Q: Which surface of the target does the binder cover? The target is a bacterial Pleckstrin homology domain-containing protein, and the design is a 64-residue minibinder.

Target sequence: MGLLDGLLGHGSDLSADEVDRQLAGVLAPGESVRVAFKVIRDLMIFTDRRLILVDRQGMTGRKVEYLTVPYRAITSFSVETAGSFDMDSELKIWVSGRPDPIQRTLKRGADILGIQQAIAGSLK

Starting binder: SKRFTYLFFYILNIVDEYGISEDEFKELVEEAERKYSDKYKEFIEAMKSVLKFQFSDGYPFKFN

Here is the predicted structure of the unmutated complex.
Amino acid sequence: MGLLDGLLGHGSDLSADEVDRQLAGVLAPGESVRVAFKVIRDLMIFTDRRLILVDRQGMTGRKVEYLTVPYRAITSFSVETAGSFDMDSELKIWVSGRPDPIQRTLKRGADILGIQQAIAGSLK
Amino acid sequence: SKRFTYLFFYILNIVDEYGISEDEFKELVEEAERKYSDKYKEFIEAMKSVLKFQFSDGYPFKFN
């Protein structure tokens, strides 16, 4: 029995009700994901309701933190670049009720414009 | 679709949890296409999407 057969056996036969139950552990009823970005190992998931920041920790520890940011809670954001090619950028997102911004490093190959547009399109 | 979104994150979590390399995952995709292309088409599409997403920085994946 190979890894492929195990993956197919579990994921391929799920009923619509089982899919809804599994998604209910992550998404609200009727919530849909619009776009996801990979930021180093972390995920930024934009849904029709909120930004979900997924902090994926260590290969041996399967600890994953999900931080929900309602779009209305985003007060400002910034992307700081060095102005030179080949430089990483710093993304900061200020959230109402939090003293410090959420901060992520965007590697020089990242879709920085796409991330800025996803955040900007989610404001209001 | 809801099913595609579930499969995408299901596969993504497995790839990350088991530390599957890009080369190993490419082989899994190729095997799936050879053996199961008619039967598990949506699952294989999700695998291909995860391949692009997991092994690139900042690559966006837009869901329907």

A: The site spans the target's N-terminal helices, a neighboring set of strands and loops, and part of its C-terminal helix. Every structure and outcome here is a computed view of the interface, not a laboratory measurement. Mutations are always in the binder, and each variant is built on and compared with the reference, the best design so far.

Q: Compare Y6V+Y10N+F43Y with the starting reference: which binds more tightly?

A: Neither; they are predicted to be about equivalent. Two aromatic rings leave the binder's first helix, and one in its third gains a hydroxyl. Neither design has a reliable placement on the target, so there are no contacts to compare.

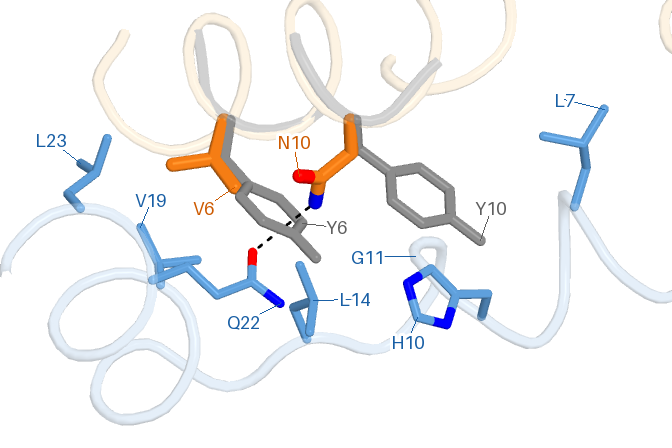
Y6V and Y10N near target L7, H10, V19 and Q22, with old side chains gray, new ones orange and target residues blue. Here and below, any dashes link polar atoms that lie close in one sampled model; the discussion ignores those that don't recur across predictions.

Q: What does L7A do to the interaction?

A: Nothing notable, according to the prediction. Trimming this first-helix leucine to a methyl group leaves the binder's position unresolved.

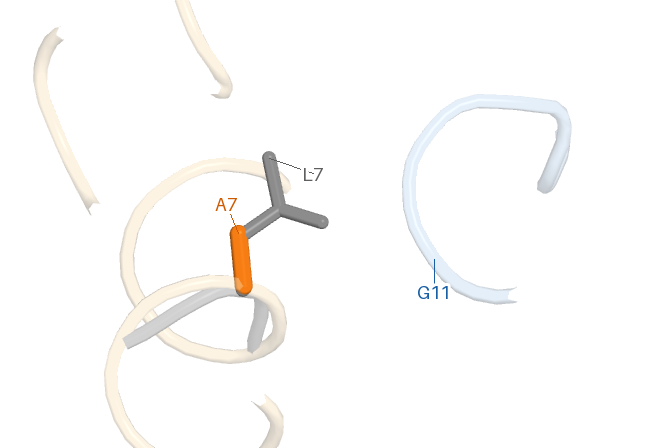
L7A beside target G11.

Q: Does F53Y represent an improvement in binding?

A: No, a predicted regression. A hydroxyl makes this third-helix ring costlier to bury, but with both placements uncertain, that is only a possible reason.

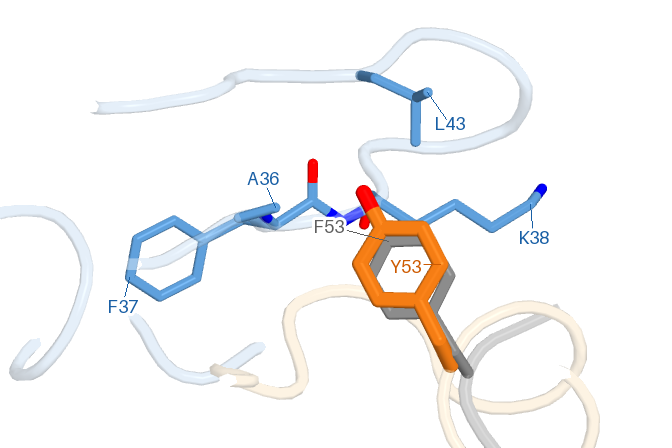
F53Y with target A36, F37, K38 and L43.

Q: In which direction does L7Q shift affinity?

A: Neither; computed affinity is about unchanged, and the binder still finds no clear position. Polar glutamine does about as well as leucine or alanine in this background.

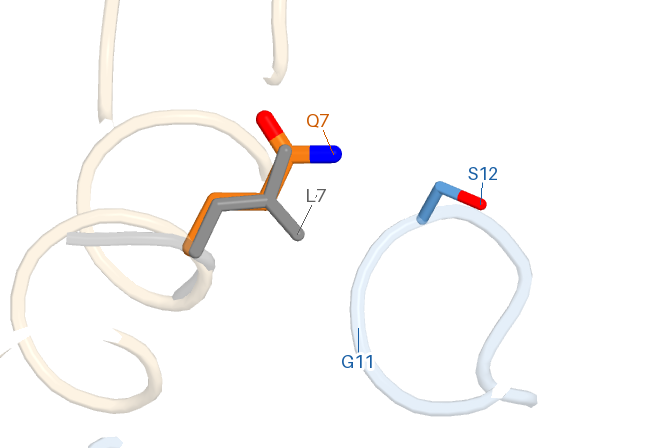
L7Q near target G11 and S12.

Q: Does the Y40V variant bind more tightly than the reference?

A: No, modelled binding is weaker. A large aromatic side chain in a binder loop becomes a small branched one. Neither complex is defined well enough to explain the loss.

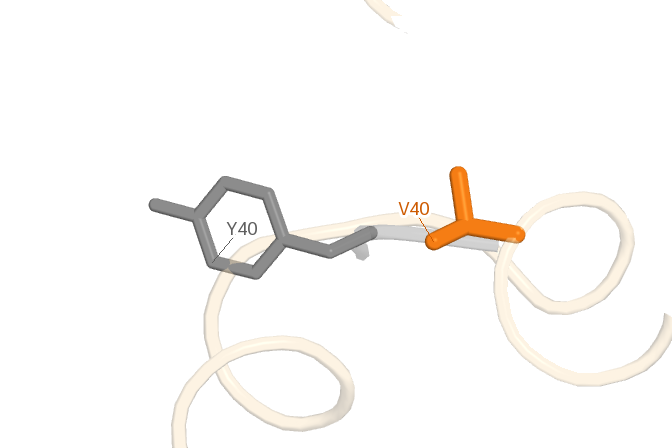
Y40V, with the old binder laid onto the new pose and no target residue close enough to draw.

Q: Should K2G+D57N+F63W be considered a gain-of-binding variant?

A: No, it is predicted to lose binding. The binder's first helix acquires a flexible glycine, a loop loses a negative charge, and its strand gets a larger ring. Without dependable contacts or separate variants, no single mutation takes the blame.

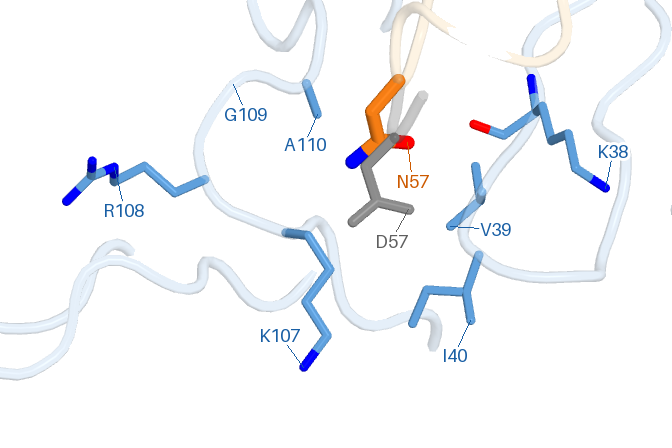
D57N near target K38, V39, I40 and K107.

Q: Between Y10L and the reference, which binds more tightly?

A: Neither; their predictions look equivalent. Leucine keeps this first-helix position hydrophobic without the ring or hydroxyl, and the docking remains uncertain. The starting design is still the reference.

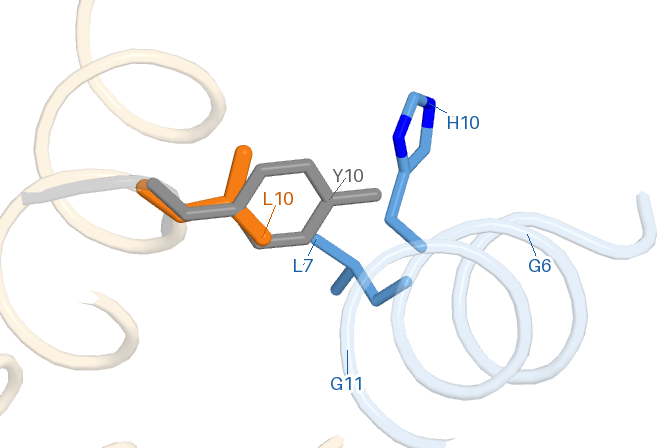
Y10L with target G6, L7, H10 and G11.

Q: What does F61V do to the interaction?

A: It tightens the predicted interaction and becomes the reference. The binder now has a defined position, with V61 in its strand making a backbone-to-backbone hydrogen bond to target A36. Valine branches close to the backbone and favors extended strands, so it may help the binder pair with the target's strand. Removing the bulky ring could also help.

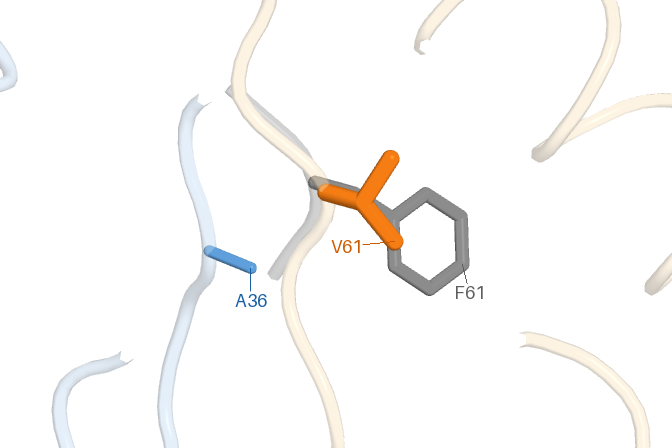
F61V beside target A36.

Q: Is I20L+P60L+K62H an improvement?

A: Yes, a large predicted improvement, and all three mutations carry forward. In a binder loop, P60 lies against target F37 and D111, whereas L60 meets V35, F37 and G114. Leucine plausibly suits this nonpolar patch and frees the backbone from proline's constraint. Binder strand position 62 touches target V35 either way, while loop position 20 loses most of its contact with target L3.

Elsewhere, binder Y18 picks up target L3, and binder D57 gains a salt bridge to target K38 and contact with V39. Binder K2 and Y6 let go of target L23. The credit belongs to the combination.

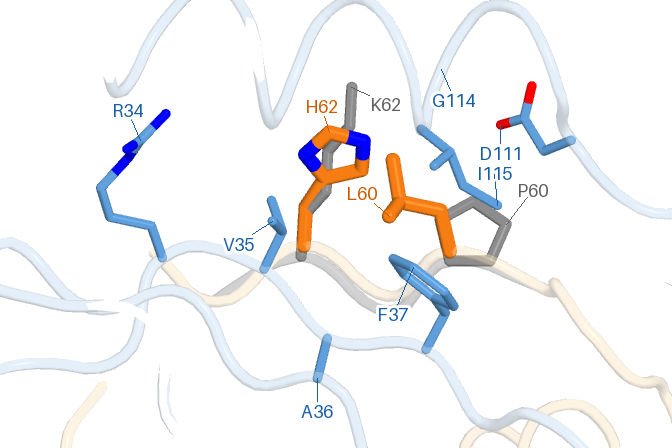
P60L and K62H with target V35, F37, D111 and G114.

Q: Which way does Y6E shift affinity?

A: Downward; predicted affinity drops sharply. Binder Y6 hydrogen-bonds to target H10 and rests against L14, E18, V19 and Q22, while glutamate only grazes A16 and V19. Binder F9 and N13 gain contacts, but the salt bridges from binder K2 to target D20 and binder D16 to target R41 disappear.

A broad ring probably fits here better than an acid near target E18. The earlier variant containing Y6V shows no such penalty, though its reference has no settled interface to lose.

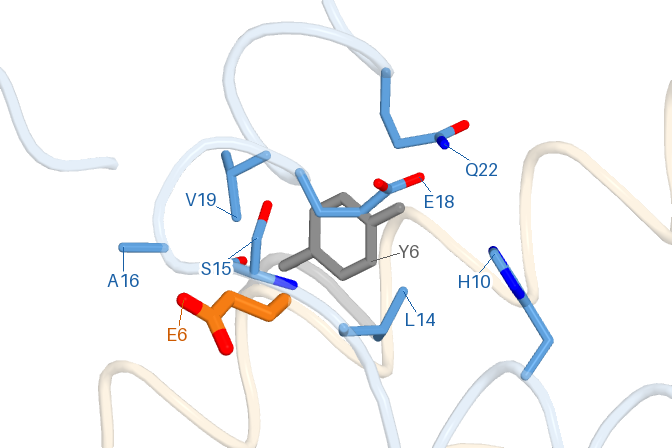
Y6E among target H10, L14, A16, E18, V19 and Q22.

Q: Compare E31G with the reference: which binds more tightly?

A: Neither, as modelled, so the reference stays. E31 in the binder's second helix leans on target L4, which glycine hardly reaches. Other contacts shuffle, with binder K2 and Y6 regaining target L23 and binder L12 leaving target L43. The glutamate's contact appears dispensable.

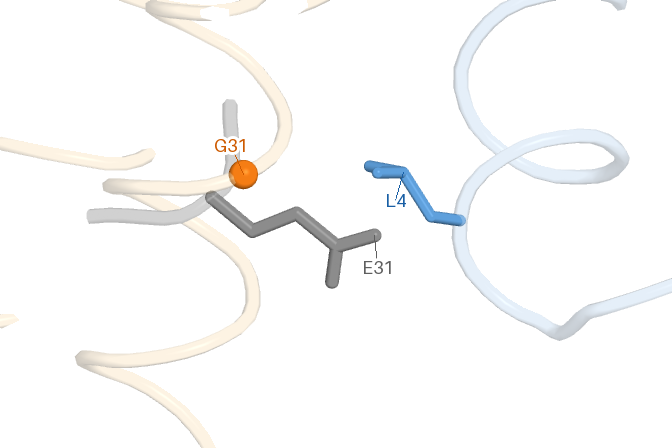
E31G beside target L4.

Q: What does D57L do to the interaction?

A: It greatly loosens the predicted interaction. Binder D57 forms a salt bridge with target K38, hydrogen-bonds to the backbone of I40, and sits against V39 and K107. Leucine has a similar shape but its side chain can make neither polar bond, which may be why the binder no longer docks reliably.

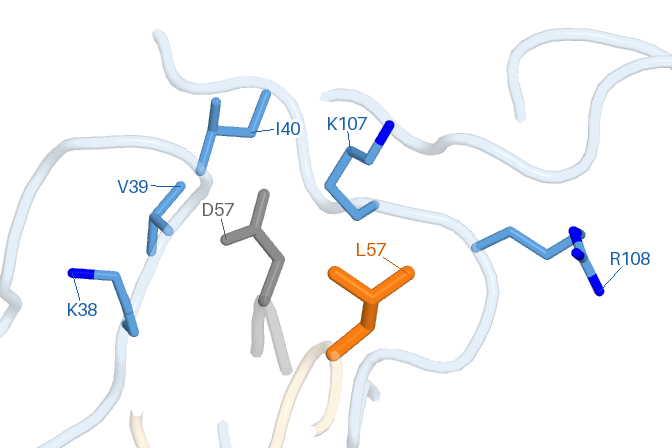
D57L with target K38, V39, I40 and K107.

Q: Does R3K improve binding?

A: Yes, it is a predicted improvement, and K3 joins the reference. Arginine in the binder's first helix hydrogen-bonds to the backbone of target G11. Lysine keeps the positive charge but only brushes that residue, so the contacts do not explain the gain.

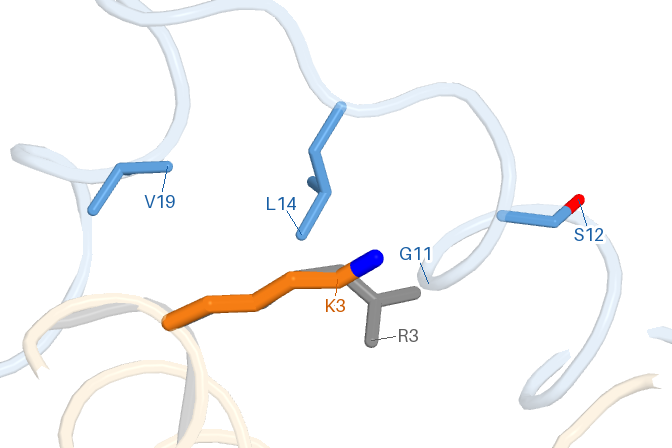
R3K near target G11, S12, L14 and V19.

Q: In which direction does D57M move affinity?

A: Downward; affinity is expected to fall steeply. Methionine keeps the contact with target K107 but gives up K38, V39 and I40, and binder D16 loses its salt bridge to target R41. New contacts, including binder L60 with target I115, do not compensate. A flexible nonpolar chain seems a poor substitute for the carboxylate.

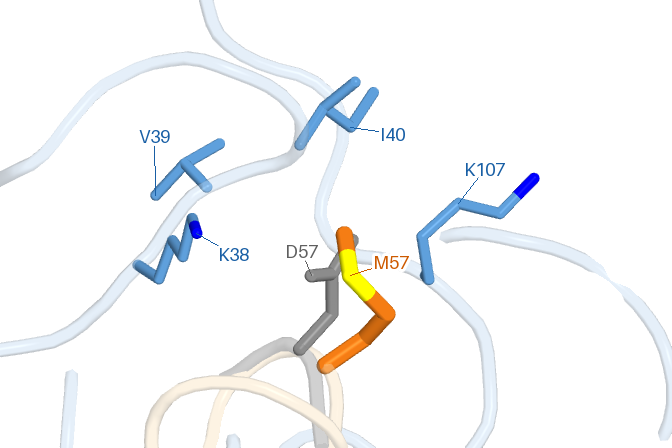
D57M beside target K38, V39, I40 and K107.

Q: Does L60H bind more tightly than the reference?

A: No, computed binding is much weaker. Histidine still meets target V35 and F37 and adds a hydrogen bond to D111, but loses G114. The salt bridge from binder D57 to target K38 also goes, as does the hydrogen bond from binder Q54 to target R56. A polar ring may fit this patch poorly enough to disturb its neighbors.

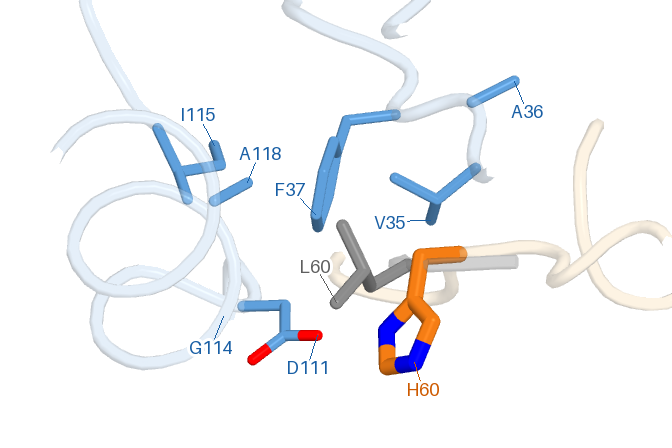
L60H with target V35, F37, D111 and G114.

Q: Should N13D count as a gain-of-binding variant?

A: No, it loses predicted binding. Neither residue at this first-helix position touches the target consistently. Target L23 exchanges binder F9 for K2 and Y6, and binder F63 gains target A36. The added charge may act indirectly, but these contacts give no clear cause.

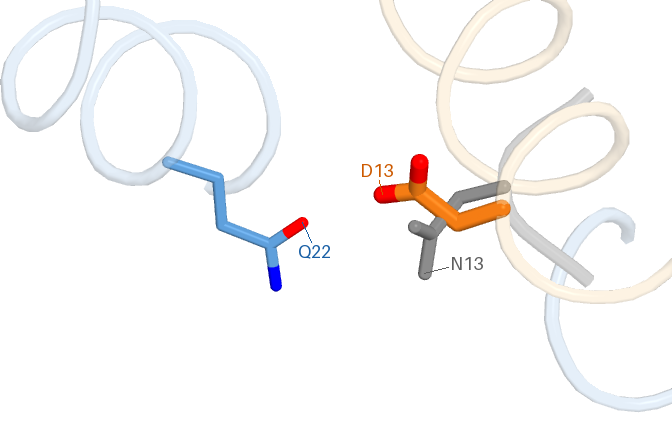
N13D near target Q22.

Q: Which binds more tightly, K2Q+F9M+D57W or the reference?

A: The reference does, by a wide predicted margin. There, binder K2 only skims target V19, F9 nestles against target L23, V33 and I45, and D57 makes its polar bonds. The variant has no trustworthy placement. Losing the aspartate is a plausible cause, given the single mutations at that position, but the two first-helix changes may contribute.

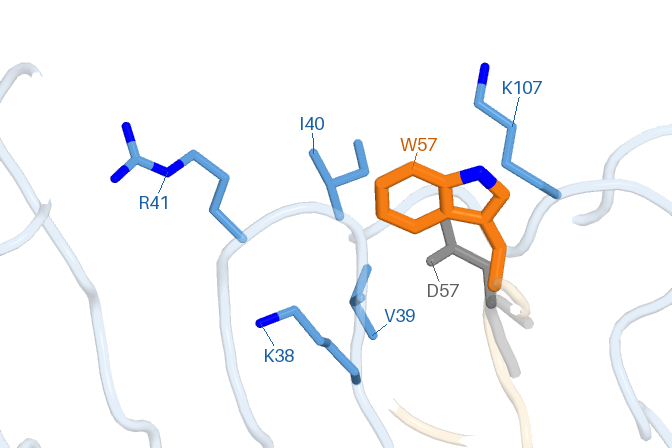
D57W with target K38, V39, I40, R41 and K107.

Q: What does A32V+Y40F+D57W do to the interaction?

A: It loosens the modelled interaction severely. Binder V32, in the second helix, keeps alanine's contact with target L4, and F40 keeps tyrosine's with target L8 and S12. Of the aspartate's partners, tryptophan retains only target K107, while binder D16 loses its salt bridge to target R41. Suspicion again falls on position 57, although this variant does not isolate it.

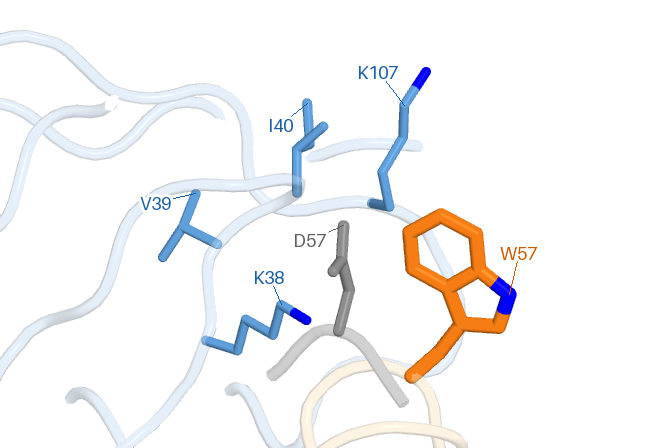
D57W near target K38, V39, I40 and K107.

Q: Which design is best overall?

A: The one carrying R3K+I20L+P60L+F61V+K62H. It is predicted to bind far better than the start, with a confidently modelled interface.

Final binder: SKKFTYLFFYILNIVDEYGLSEDEFKELVEEAERKYSDKYKEFIEAMKSVLKFQFSDGYLVHFN

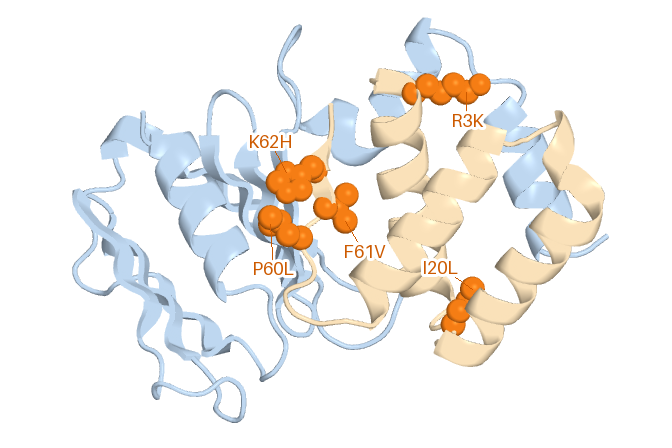
The whole final complex, with the target pale blue, the binder pale orange and side chains that differ from the start as orange spheres.

Q: What does this target want from a binder?

A: The predictions favor backbone pairing along the target's strand, from binder G58, V61 and F63 to target K38, A36 and R34 respectively, with valine preferred over phenylalanine at 61. Beside that pairing, they favor aspartate at binder 57 for target K38 and the I40 backbone, and leucine at 60 for target V35 and F37.

On the binder's first helix, they favor lysine over arginine at 3 and tyrosine at 6. The best model also sets binder F9 and F53 against largely nonpolar surface, pairs binder D16 with target R41 and R56, and covers target L3, L4, L7 and L8 with residues including binder Y18, Y40, F43 and M47, though their individual worth is less certain.

The predictions argue against nonpolar replacements at binder 57, histidine at 60, glutamate at 6 and aspartate at 13, and more tentatively against F53Y and Y40V. They favor keeping the interface's charge pairs and nonpolar packing together over adding a hydrogen bond at their expense.